# Fitting a nanobody to a Pseudomonas phosphopantetheine-binding protein

The surface covered by this nanobody lay mostly along a helix near the target's C-terminus, where aromatic and aliphatic side chains sat among acidic ones. It extended over the preceding loop and onto a neighbouring patch formed by earlier parts of the chain. The target was a phosphopantetheine-binding protein from an unclassified Pseudomonas.

Target sequence: PKPELGQSRREFVAPQSELEQRLAGIWQELLKVEQVGLHDNFFELGGHSLLVVRLVSRIKTELYVEVPIQDAYLADDLGALAALVARNAGPAEHDYDAIFDALDELEAFDA

Starting nanobody: QVQLVESGGGLVQPGGSLRLSCAASGFTENILGMGWYRQAPGKQRELVARFLRDGSTKYADSVKGRFTISGDNAKNTVYLQMNSLKPEDTAVYYCNAGARRGFNIATLRRYWGQGTQVTVSS

Co-folded model of the target and the binder:
């Protein structure tokens, strides 16, 4: 591994959200690095095209989200990848009250 | 095997208190919220209180000020403290959990416990 090549000088920001932490774990395993920050770039940490294919596959099987592989290639850093995954995770992910209210209305017809 | 196990129901006099507990076990999915619903004979099931993963809560108007929901996300457990109970609170109380696989909201499913009877009577 060659994590020090020039671009590891960005200030480290730890993954904050659960999604960011899960993606960082996947990167750590694929890239065989011990630490992944929010602003790290997949290719600067040693990634390449085959590993991007594996990354997208891991996102599908572990996170249940399908992301276009070209978009994963274009993500500038872990944070951008997390935003991409969130966009592809489905509508209205951040308003759980509205989701549960809607489910309550749908299930009332079953009673 | 996914399970929701309620406890704490029973018979109590008007003005009394009960504390319900619901423990979730066997989930490989991410629990996003848990709550209590109740159903009296001949009536539709209605929301009593909901506790979301971010700590936010929602209550039915009929129980505000009397019931308090709380949760322990580390144990996937939710509690309902019921004070100043009235005969109108008599119902089977059901624990509910909403959970999804990974981060895909389209996989969100609702799980229900078997229910625990609460009876408020003189």
């Amino acid at each position: 591994p060659k994590p020090e090549l020039g671009q590891s000088r960005r200030e480290f920001v730890a993954p904050q959200s659960e999604l960011e932490q899960r993606l960082a774990g996947i990167w750590q395993e694929l890239l065989k690095v011990e630490q992944v920050g929010l602003h790290d770039n997949f290719f600067e940490l040693g990634g390449h095209s085959l590993l991007v294919v594996r990354l997208v596959s891991r996102i599908k099987t572990e996170l249940y989200v399908e992301v276009p592989i070209q978009d994963a290639y274009l993500a500038d850093d872990l944070g951008a990848l997390a935003a991409l995954v969130a966009r592809n995770a489905g509508p209205a992910e951040h308003d759980y009250d509205a989701i549960f209210d809607a489910l309550d209305e749908l299930e009332a017809f079953d009673a | 095997q996914v399970q929701l196990v309620e406890s704490g129901g029973g018979l109590v006099q008007p003005g009394g208190s009960l504390r319900l507990s619901c423990a979730a076990s066997g989930f490989t999915e991410n629990i996003l919220g848990m709550g209590w619903y109740r159903q009296a004979p001949g009536k539709q099931r209605e929301l009593v209180a909901r506790f979301l993963r971010d700590g936010s809560t929602k209550y039915a108007d009929s129980v505000k000020g009397r019931f308090t929901i709380s949760g322990d996300n580390a144990k996937n457990t939710v509690y309902l403290q019921m004070n100043s109970l009235k005969p109108e609170d008599t119902a089977v109380y059901y624990c509910n959990a909403g959970a999804r696989r990974g981060f895909n909201i389209a996989t969100l499913r609702r799980y229900w416990g078997q229910g625990t009877q609460v009876t408020v009577s003189s």

All structures and outcomes here were computed, and no affinity was measured. Numbering is sequential along each chain, without an antibody scheme.

In the starting model, the binder's CDR2 presented Arg50 and Lys58 to the aspartates of the target helix, while Leu32 of CDR1 and Leu52 of CDR2 lay against target Tyr96 and Phe100. CDR3 reached from the patch around target Leu63 to Glu107, far along the helix.

## Round 1

Introducing glycine 33 to alanine and isoleucine 105 to phenylalanine into the binder increased its predicted affinity. In CDR1, Ala33 rested on target Phe100, which the glycine had only grazed. In CDR3, Phe105 kept the backbone hydrogen bond to target Ala89 and the contact with Ile99, exchanging Tyr96 for Pro91. Binder Leu108 also met target Phe100. Closer hydrophobic packing was a plausible cause, though neither replacement was tested alone. Both were carried forward.

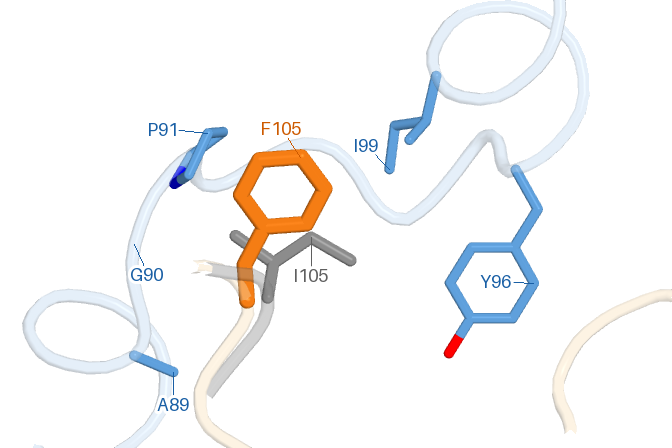
Isoleucine 105 to phenylalanine beside target Ala89, Pro91, Tyr96 and Ile99, with the old side chain gray, the new one orange and target residues blue. Here and below, any dashes link polar atoms that lie close in one sampled model; the text goes by what most predictions agree on, which may be fewer bonds.

## Round 2

If leucine 108 to isoleucine and arginine 110 to glutamate were introduced, binding would probably be severely compromised relative to the best design so far. In CDR3, Leu108 had touched target Phe100, and Arg110 had formed salt bridges with target Asp104 and Glu107. The variant could not be placed reliably, perhaps because those carboxylates repelled the new glutamate.

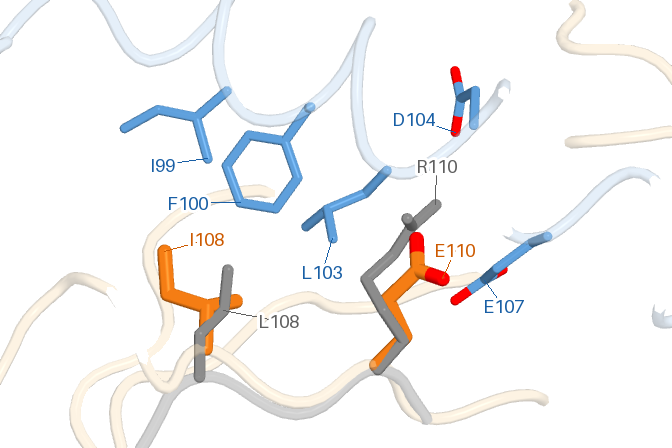
Arginine 110 to glutamate and leucine 108 to isoleucine, overlaid on the earlier pose near target Phe100, Asp104 and Glu107.

## Round 3

Introducing alanine 33 to isoleucine and arginine 100 to tyrosine was predicted to lower binding sharply. Binder Ala33 had sat against target Phe100, while Arg100 of CDR3 had only brushed target Tyr96. No dependable complex emerged. A branched side chain may have been too large where a methyl group fitted, but the tyrosine could also have been responsible.

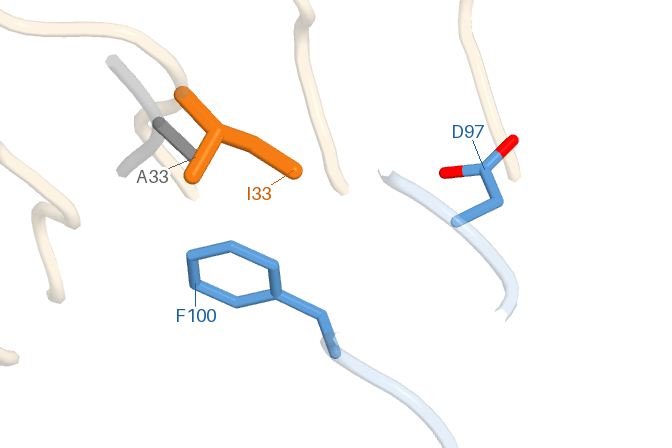
Alanine 33 to isoleucine beside target Asp97 and Phe100.

## Round 4

Changing arginine 50 to leucine and phenylalanine 105 to tyrosine greatly decreased the computed affinity. Binder Arg50 had paired with target Asp97, Asp101 and Asp104 while leaning on Phe100, and leucine could offer no such charge. The tyrosine added a hydroxyl to the ring that had lain by target Pro91 and Ile99. With the new pose uncertain, lost salt bridges were only a likely explanation.

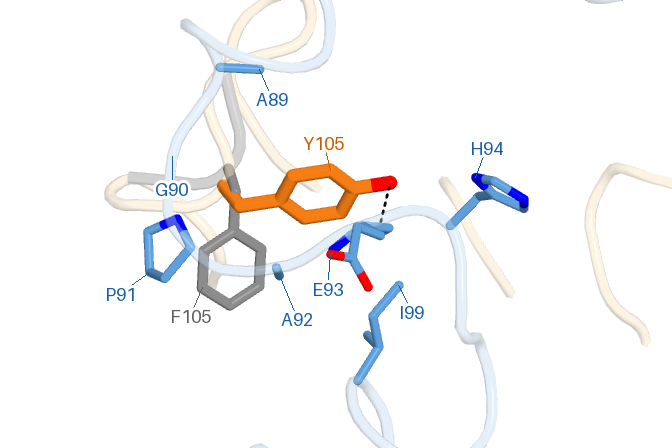
Phenylalanine 105 to tyrosine near target Ala89, Pro91 and Ile99.

## Round 5

With glycine 98 to tyrosine, arginine 101 to tyrosine and phenylalanine 105 to isoleucine, binding would probably be much weaker. These CDR3 positions had faced target Phe100, Tyr64 and Pro91 respectively, the glycine only marginally. The variant had no trustworthy pose, so contacts could not show whether the added rings or the removed one mattered more.

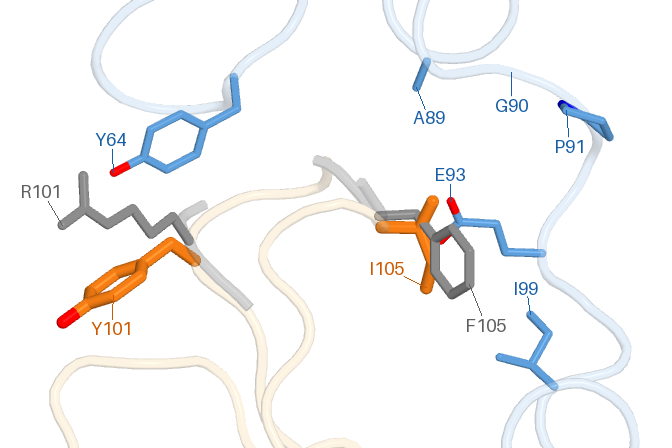
Phenylalanine 105 to isoleucine and arginine 101 to tyrosine, with target Tyr64, Pro91 and Ile99.

## Round 6

Introducing phenylalanine 105 to isoleucine and leucine 108 to tyrosine was predicted to lower binding. Binder Ile105 kept target Ile99 but lost Pro91 and the backbone bond to Ala89. Binder Tyr108 hydrogen-bonded to the backbone of target Ala92 and touched Ile99 and Phe100. Elsewhere, polar links formed to target Glu18 and Glu93, while binder Asn104 lost its bond to target Tyr64. The gains apparently did not repay the loosened hold on the target's loops.

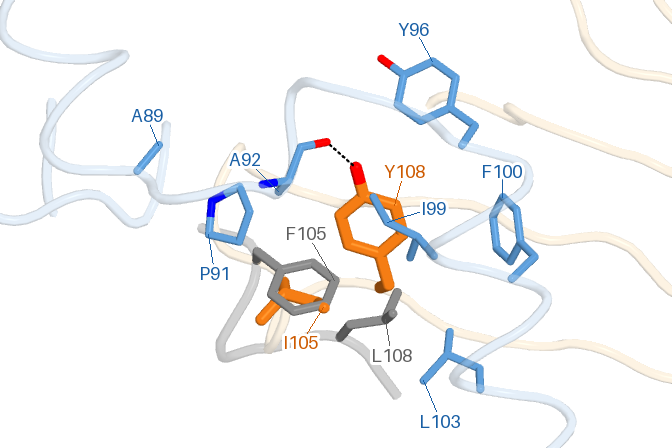
Leucine 108 to tyrosine and phenylalanine 105 to isoleucine among target Ala89, Ala92, Ile99 and Phe100.

## Round 7

Introducing aspartate 54 to leucine and glycine 98 to asparagine into the binder increased its modelled affinity. In CDR2, Asp54 had made no lasting contact, whereas Leu54 lay against target Glu93 and hydrogen-bonded to it through its own backbone. Binder Asn98 settled onto target Phe100, which glycine had scarcely reached. Removing a negative charge near an acidic helix and filling space beside the ring could each have helped. Both replacements joined the best design so far.

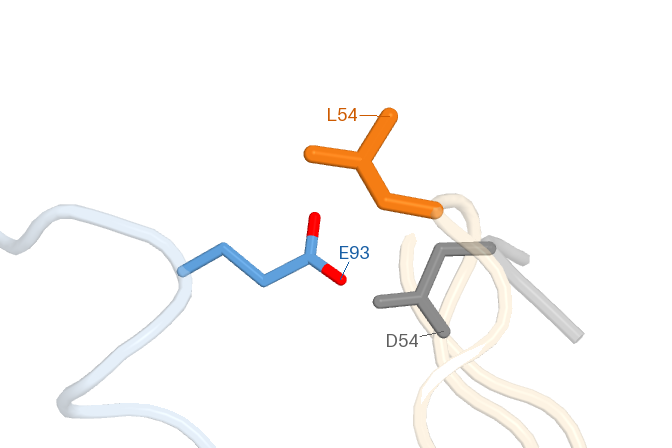
Aspartate 54 to leucine beside target Glu93.

## Round 8

If leucine 32 to tyrosine, leucine 54 to phenylalanine and phenylalanine 105 to tryptophan were introduced, binding would probably be badly compromised. Binder Tyr32 stayed on target Tyr96, and Trp105 spread onto target Gly90 and Phe100, adding a hydrogen bond to the Pro91 backbone. Binder Phe54, however, gave up target Glu93. That loss, or the strain of accommodating larger rings, may have outweighed the extra contact.

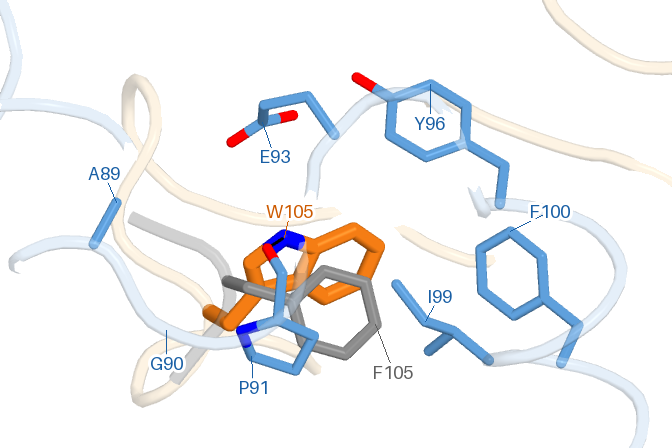
Phenylalanine 105 to tryptophan among target Gly90, Pro91, Tyr96, Ile99 and Phe100.

## Round 9

Introducing leucine 54 to alanine, asparagine 104 to methionine and phenylalanine 105 to methionine was predicted to lower binding greatly. Binder Ala54 hardly reached target Glu93. Binder Met104 and Met105 preserved the earlier packing but lost the hydrogen bonds to the backbones of target Tyr64 and Ala89, which suggested that flexible, greasy contact alone was not enough there.

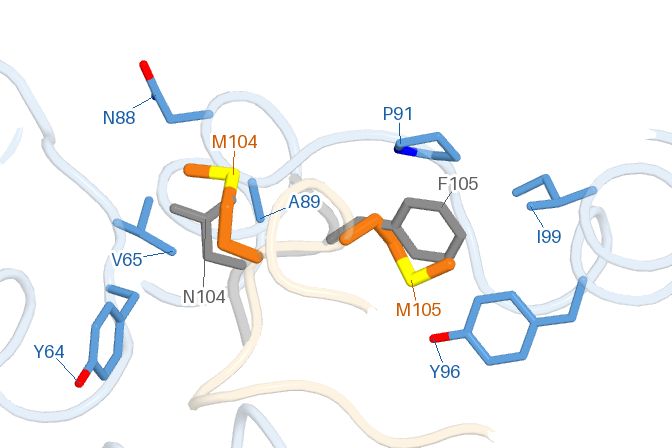
Asparagine 104 to methionine and phenylalanine 105 to methionine, with target Tyr64, Ala89, Pro91 and Tyr96.

## Round 10

Changing leucine 32 to lysine and arginine 101 to tyrosine steeply decreased the predicted affinity. Binder Lys32 kept target Tyr96 and added salt bridges to Glu18 and Glu93, while binder Tyr101 lay on target Tyr64 as the arginine had. Nearby, binder Leu52 lost its packing with target Glu93, and Leu54 its hydrogen bond. These mixed changes did not explain so large a drop.

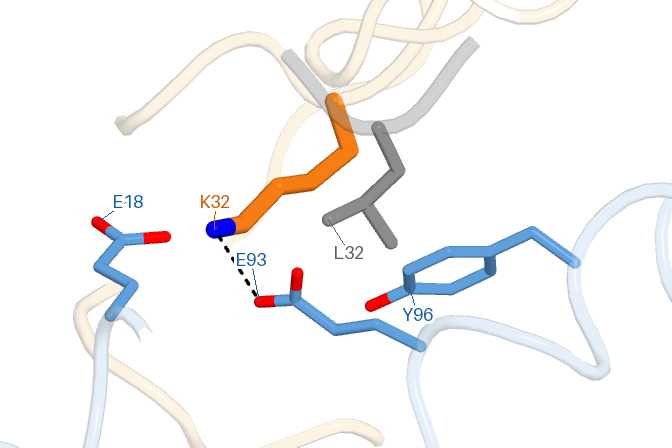
Leucine 32 to lysine near target Glu18, Glu93 and Tyr96.

## Round 11

With arginine 53 to threonine and phenylalanine 105 to alanine, binding would probably be far poorer. In CDR2, Thr53 lost the arginine's salt bridge to target Glu18. Binder Ala105 held its backbone bond to target Ala89 and touched Gly90 and Pro91, but no longer reached Tyr96 or Ile99. Either the missing charge pair or the vacated hydrophobic space could have been costly.

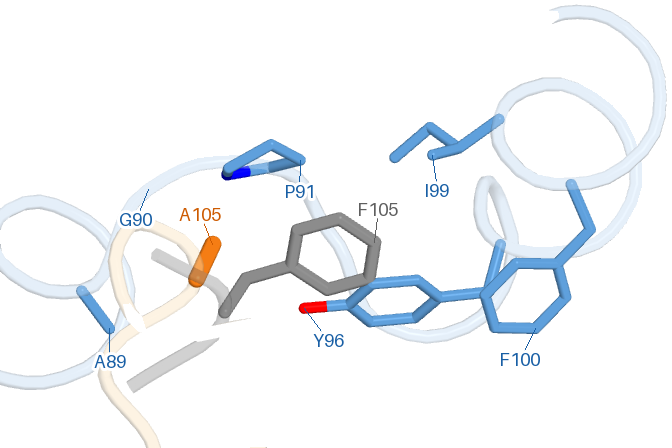
Phenylalanine 105 to alanine beside target Ala89, Pro91, Tyr96 and Ile99.

## Round 12

Introducing leucine 52 to serine and arginine 101 to tyrosine was predicted to lower binding by a wide margin. Binder Ser52 relinquished the leucine's contacts with target Glu93 and Tyr96, although binder Ser56 gained a hydrogen bond to target Asp97. Binder Tyr101 again lay on target Tyr64. Its presence in rounds 5 and 10 made it a suspect, but its contacts revealed no defect.

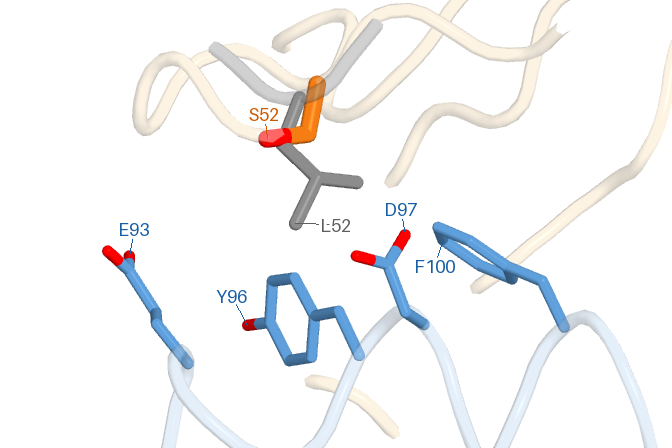
Leucine 52 to serine near target Glu93, Tyr96, Asp97 and Phe100.

## Round 13

Introducing lysine 58 to arginine and phenylalanine 103 to leucine into the binder greatly decreased its computed affinity. Binder Lys58 had paired with target Asp101. In CDR3, Phe103 had nestled among target Glu18, Leu19, Arg22 and Leu63, with a backbone bond to the last. Although both replacements were fairly conservative, no reliable pose was found. Leucine may have underfilled that patch, or arginine may have fitted the lysine's site poorly.

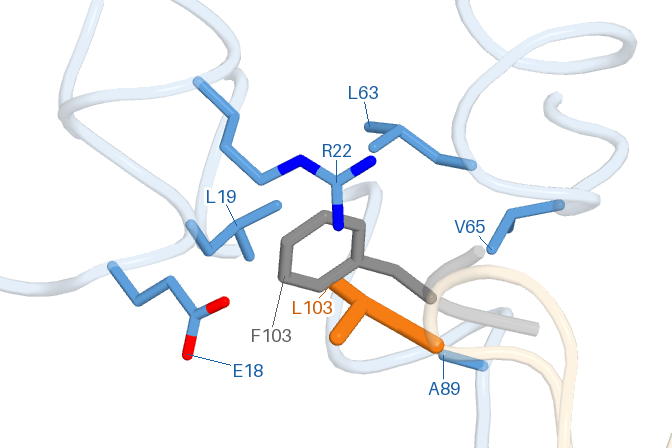
Phenylalanine 103 to leucine among target Glu18, Leu19, Arg22 and Leu63.

## Round 14

If leucine 52 to glycine, leucine 54 to aspartate and asparagine 98 to arginine were introduced, binding would probably be heavily compromised. Binder Arg98 kept target Phe100, took over Leu103 from binder Arg110, and formed salt bridges with target Asp104 and Glu107. Both changed CDR2 positions, however, let go of the target. The new charge pairs may have added little, since Arg110 already served those carboxylates.

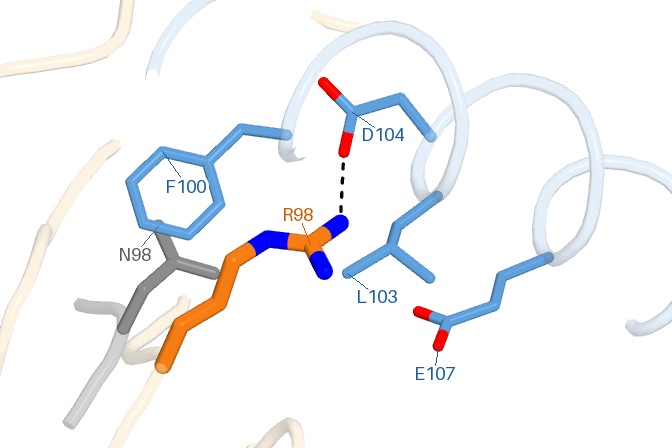
Asparagine 98 to arginine with target Phe100, Leu103, Asp104 and Glu107.

## Round 15

Introducing leucine 32 to phenylalanine and leucine 52 to asparagine was predicted to leave binding about the same. Binder Phe32 kept target Tyr96 and added Phe100, while binder Asn52 fell away from target Glu93 and Tyr96. The effects may have cancelled, or the packing of Leu52 may have mattered little. Neither replacement was retained.

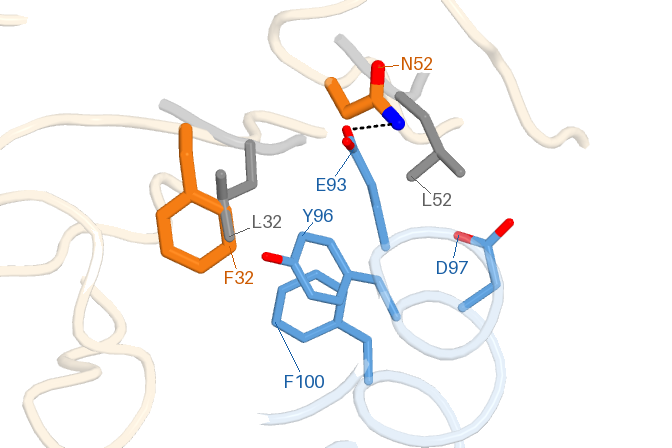
Leucine 52 to asparagine and leucine 32 to phenylalanine near target Glu93, Tyr96 and Phe100.

## Round 16

Changing leucine 54 to isoleucine, arginine 100 to phenylalanine and leucine 108 to isoleucine sharply decreased the modelled affinity. The leucines had touched target Glu93 and Phe100, and binder Arg100 had by now formed a hydrogen bond to target Tyr96. A phenylalanine side chain could not supply that bond, but without a credible pose the cause remained open.

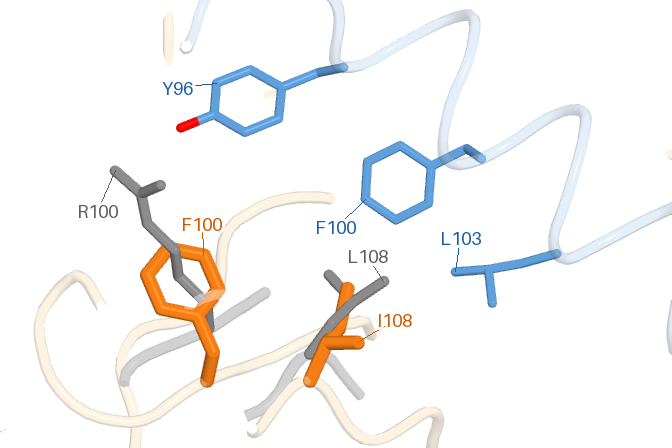
Leucine 108 to isoleucine and arginine 100 to phenylalanine, with target Tyr96, Phe100 and Leu103.

## Round 17

With lysine 58 to glutamate and arginine 100 to serine, binding would probably be severely weakened. Binder Lys58 had lain along target Asp97 and paired with Asp101, and binder Arg100 had bonded to target Tyr96. The variant's placement was uncertain. Removing positive charges and adding a negative one plausibly worked against this acidic helix.

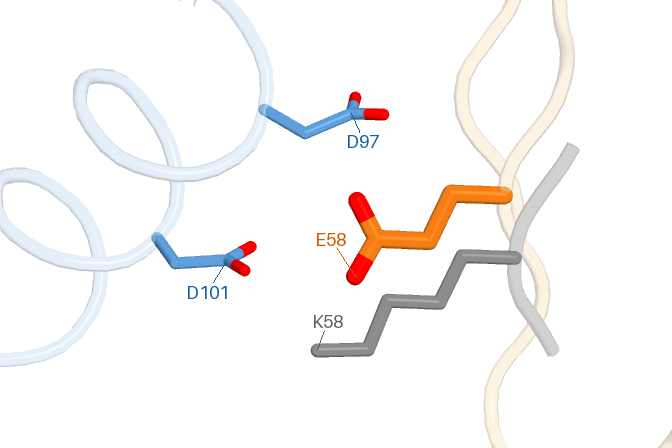
Lysine 58 to glutamate beside target Asp97 and Asp101.

## Round 18

Introducing asparagine 98 to valine and phenylalanine 103 to tryptophan was predicted to lower binding drastically. Binder Asn98 had rested on target Phe100, and binder Phe103 had occupied the patch by target Arg22 and Leu63. No convincing arrangement emerged, so a poor fit of the larger indole or the branched valine remained conjecture.

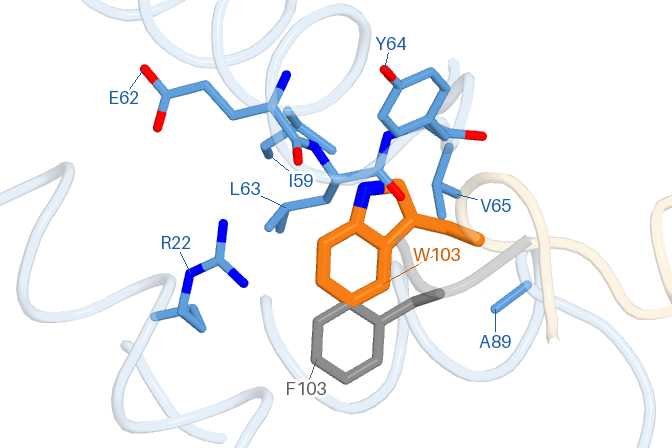
Phenylalanine 103 to tryptophan, overlaid on the earlier pose near target Arg22, Leu63 and Tyr64.

## Round 19

Introducing leucine 32 to valine, leucine 52 to serine and arginine 101 to glutamine into the binder increased its predicted affinity. Binder Val32 touched target Glu93 as well as Tyr96, Gln101 stayed on target Tyr64, and Ser52 made no persistent contact. Binder Arg53 gained a salt bridge to target Glu93, Leu54 reached target His94, and framework Gln44 packed against target Ala108, although some contacts lapsed, including that of binder Leu108 with target Phe100.

Smaller side chains may have let the loops settle around target Glu93. The same serine had appeared in round 12, so its companions evidently made the difference. All three replacements were kept.

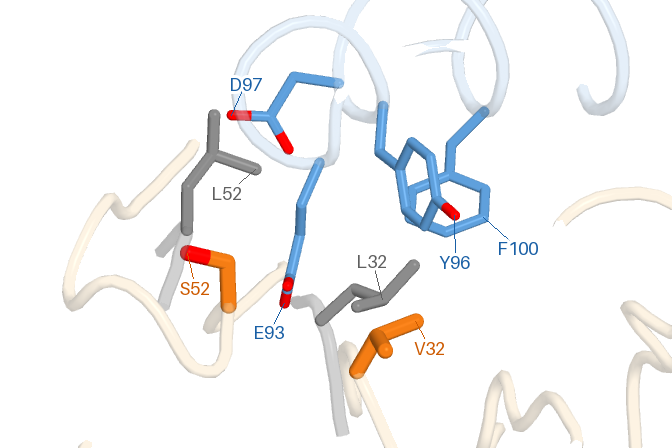
Leucine 32 to valine and leucine 52 to serine near target Glu93, Tyr96, Asp97 and Phe100.

## The resulting design

The best design overall combined the replacements of rounds 1, 7 and 19. Its interface was modelled with confidence, and it was predicted to bind far better than the starting nanobody.

Final sequence: QVQLVESGGGLVQPGGSLRLSCAASGFTENIVAMGWYRQAPGKQRELVARFSRLGSTKYADSVKGRFTISGDNAKNTVYLQMNSLKPEDTAVYYCNANARQGFNFATLRRYWGQGTQVTVSS

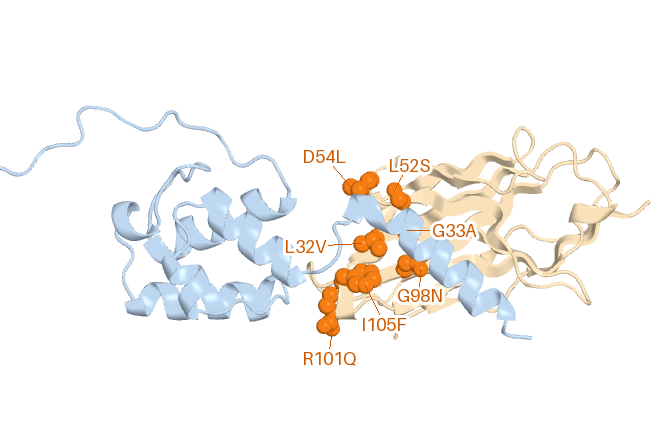
The whole final complex, with the target pale blue, the binder pale orange and side chains that differ from the start as orange spheres.

## What this target wants from a binder

The predictions favored positive charge facing the target's acidic side chains: binder Arg50 and Lys58 at the aspartates of the helix, Arg110 at target Asp104 and Glu107, and Arg53 and Arg100 around target Glu93. Beside the target's Tyr96 and Phe100 they favored modest binder side chains, namely Val32, Ala33 and Asn98, with an uncharged Leu54 near target Glu93. Binder position 52 could be small and polar, and position 101 could be a neutral glutamine.

In CDR3, the preferred designs had phenylalanine at both 103 and 105, each combining ring packing with a backbone hydrogen bond, and between them Asn104 bonded to the backbone of target Tyr64.

Because replacements always came in groups, these preferences were inferences. With that caution, the predictions argued against acidic residues at binder positions 54, 58 and 110, tyrosine at 101, and any resizing of the rings at 103 and 105. They also disfavored extra bulk or new salt bridges bought at the expense of the existing fit.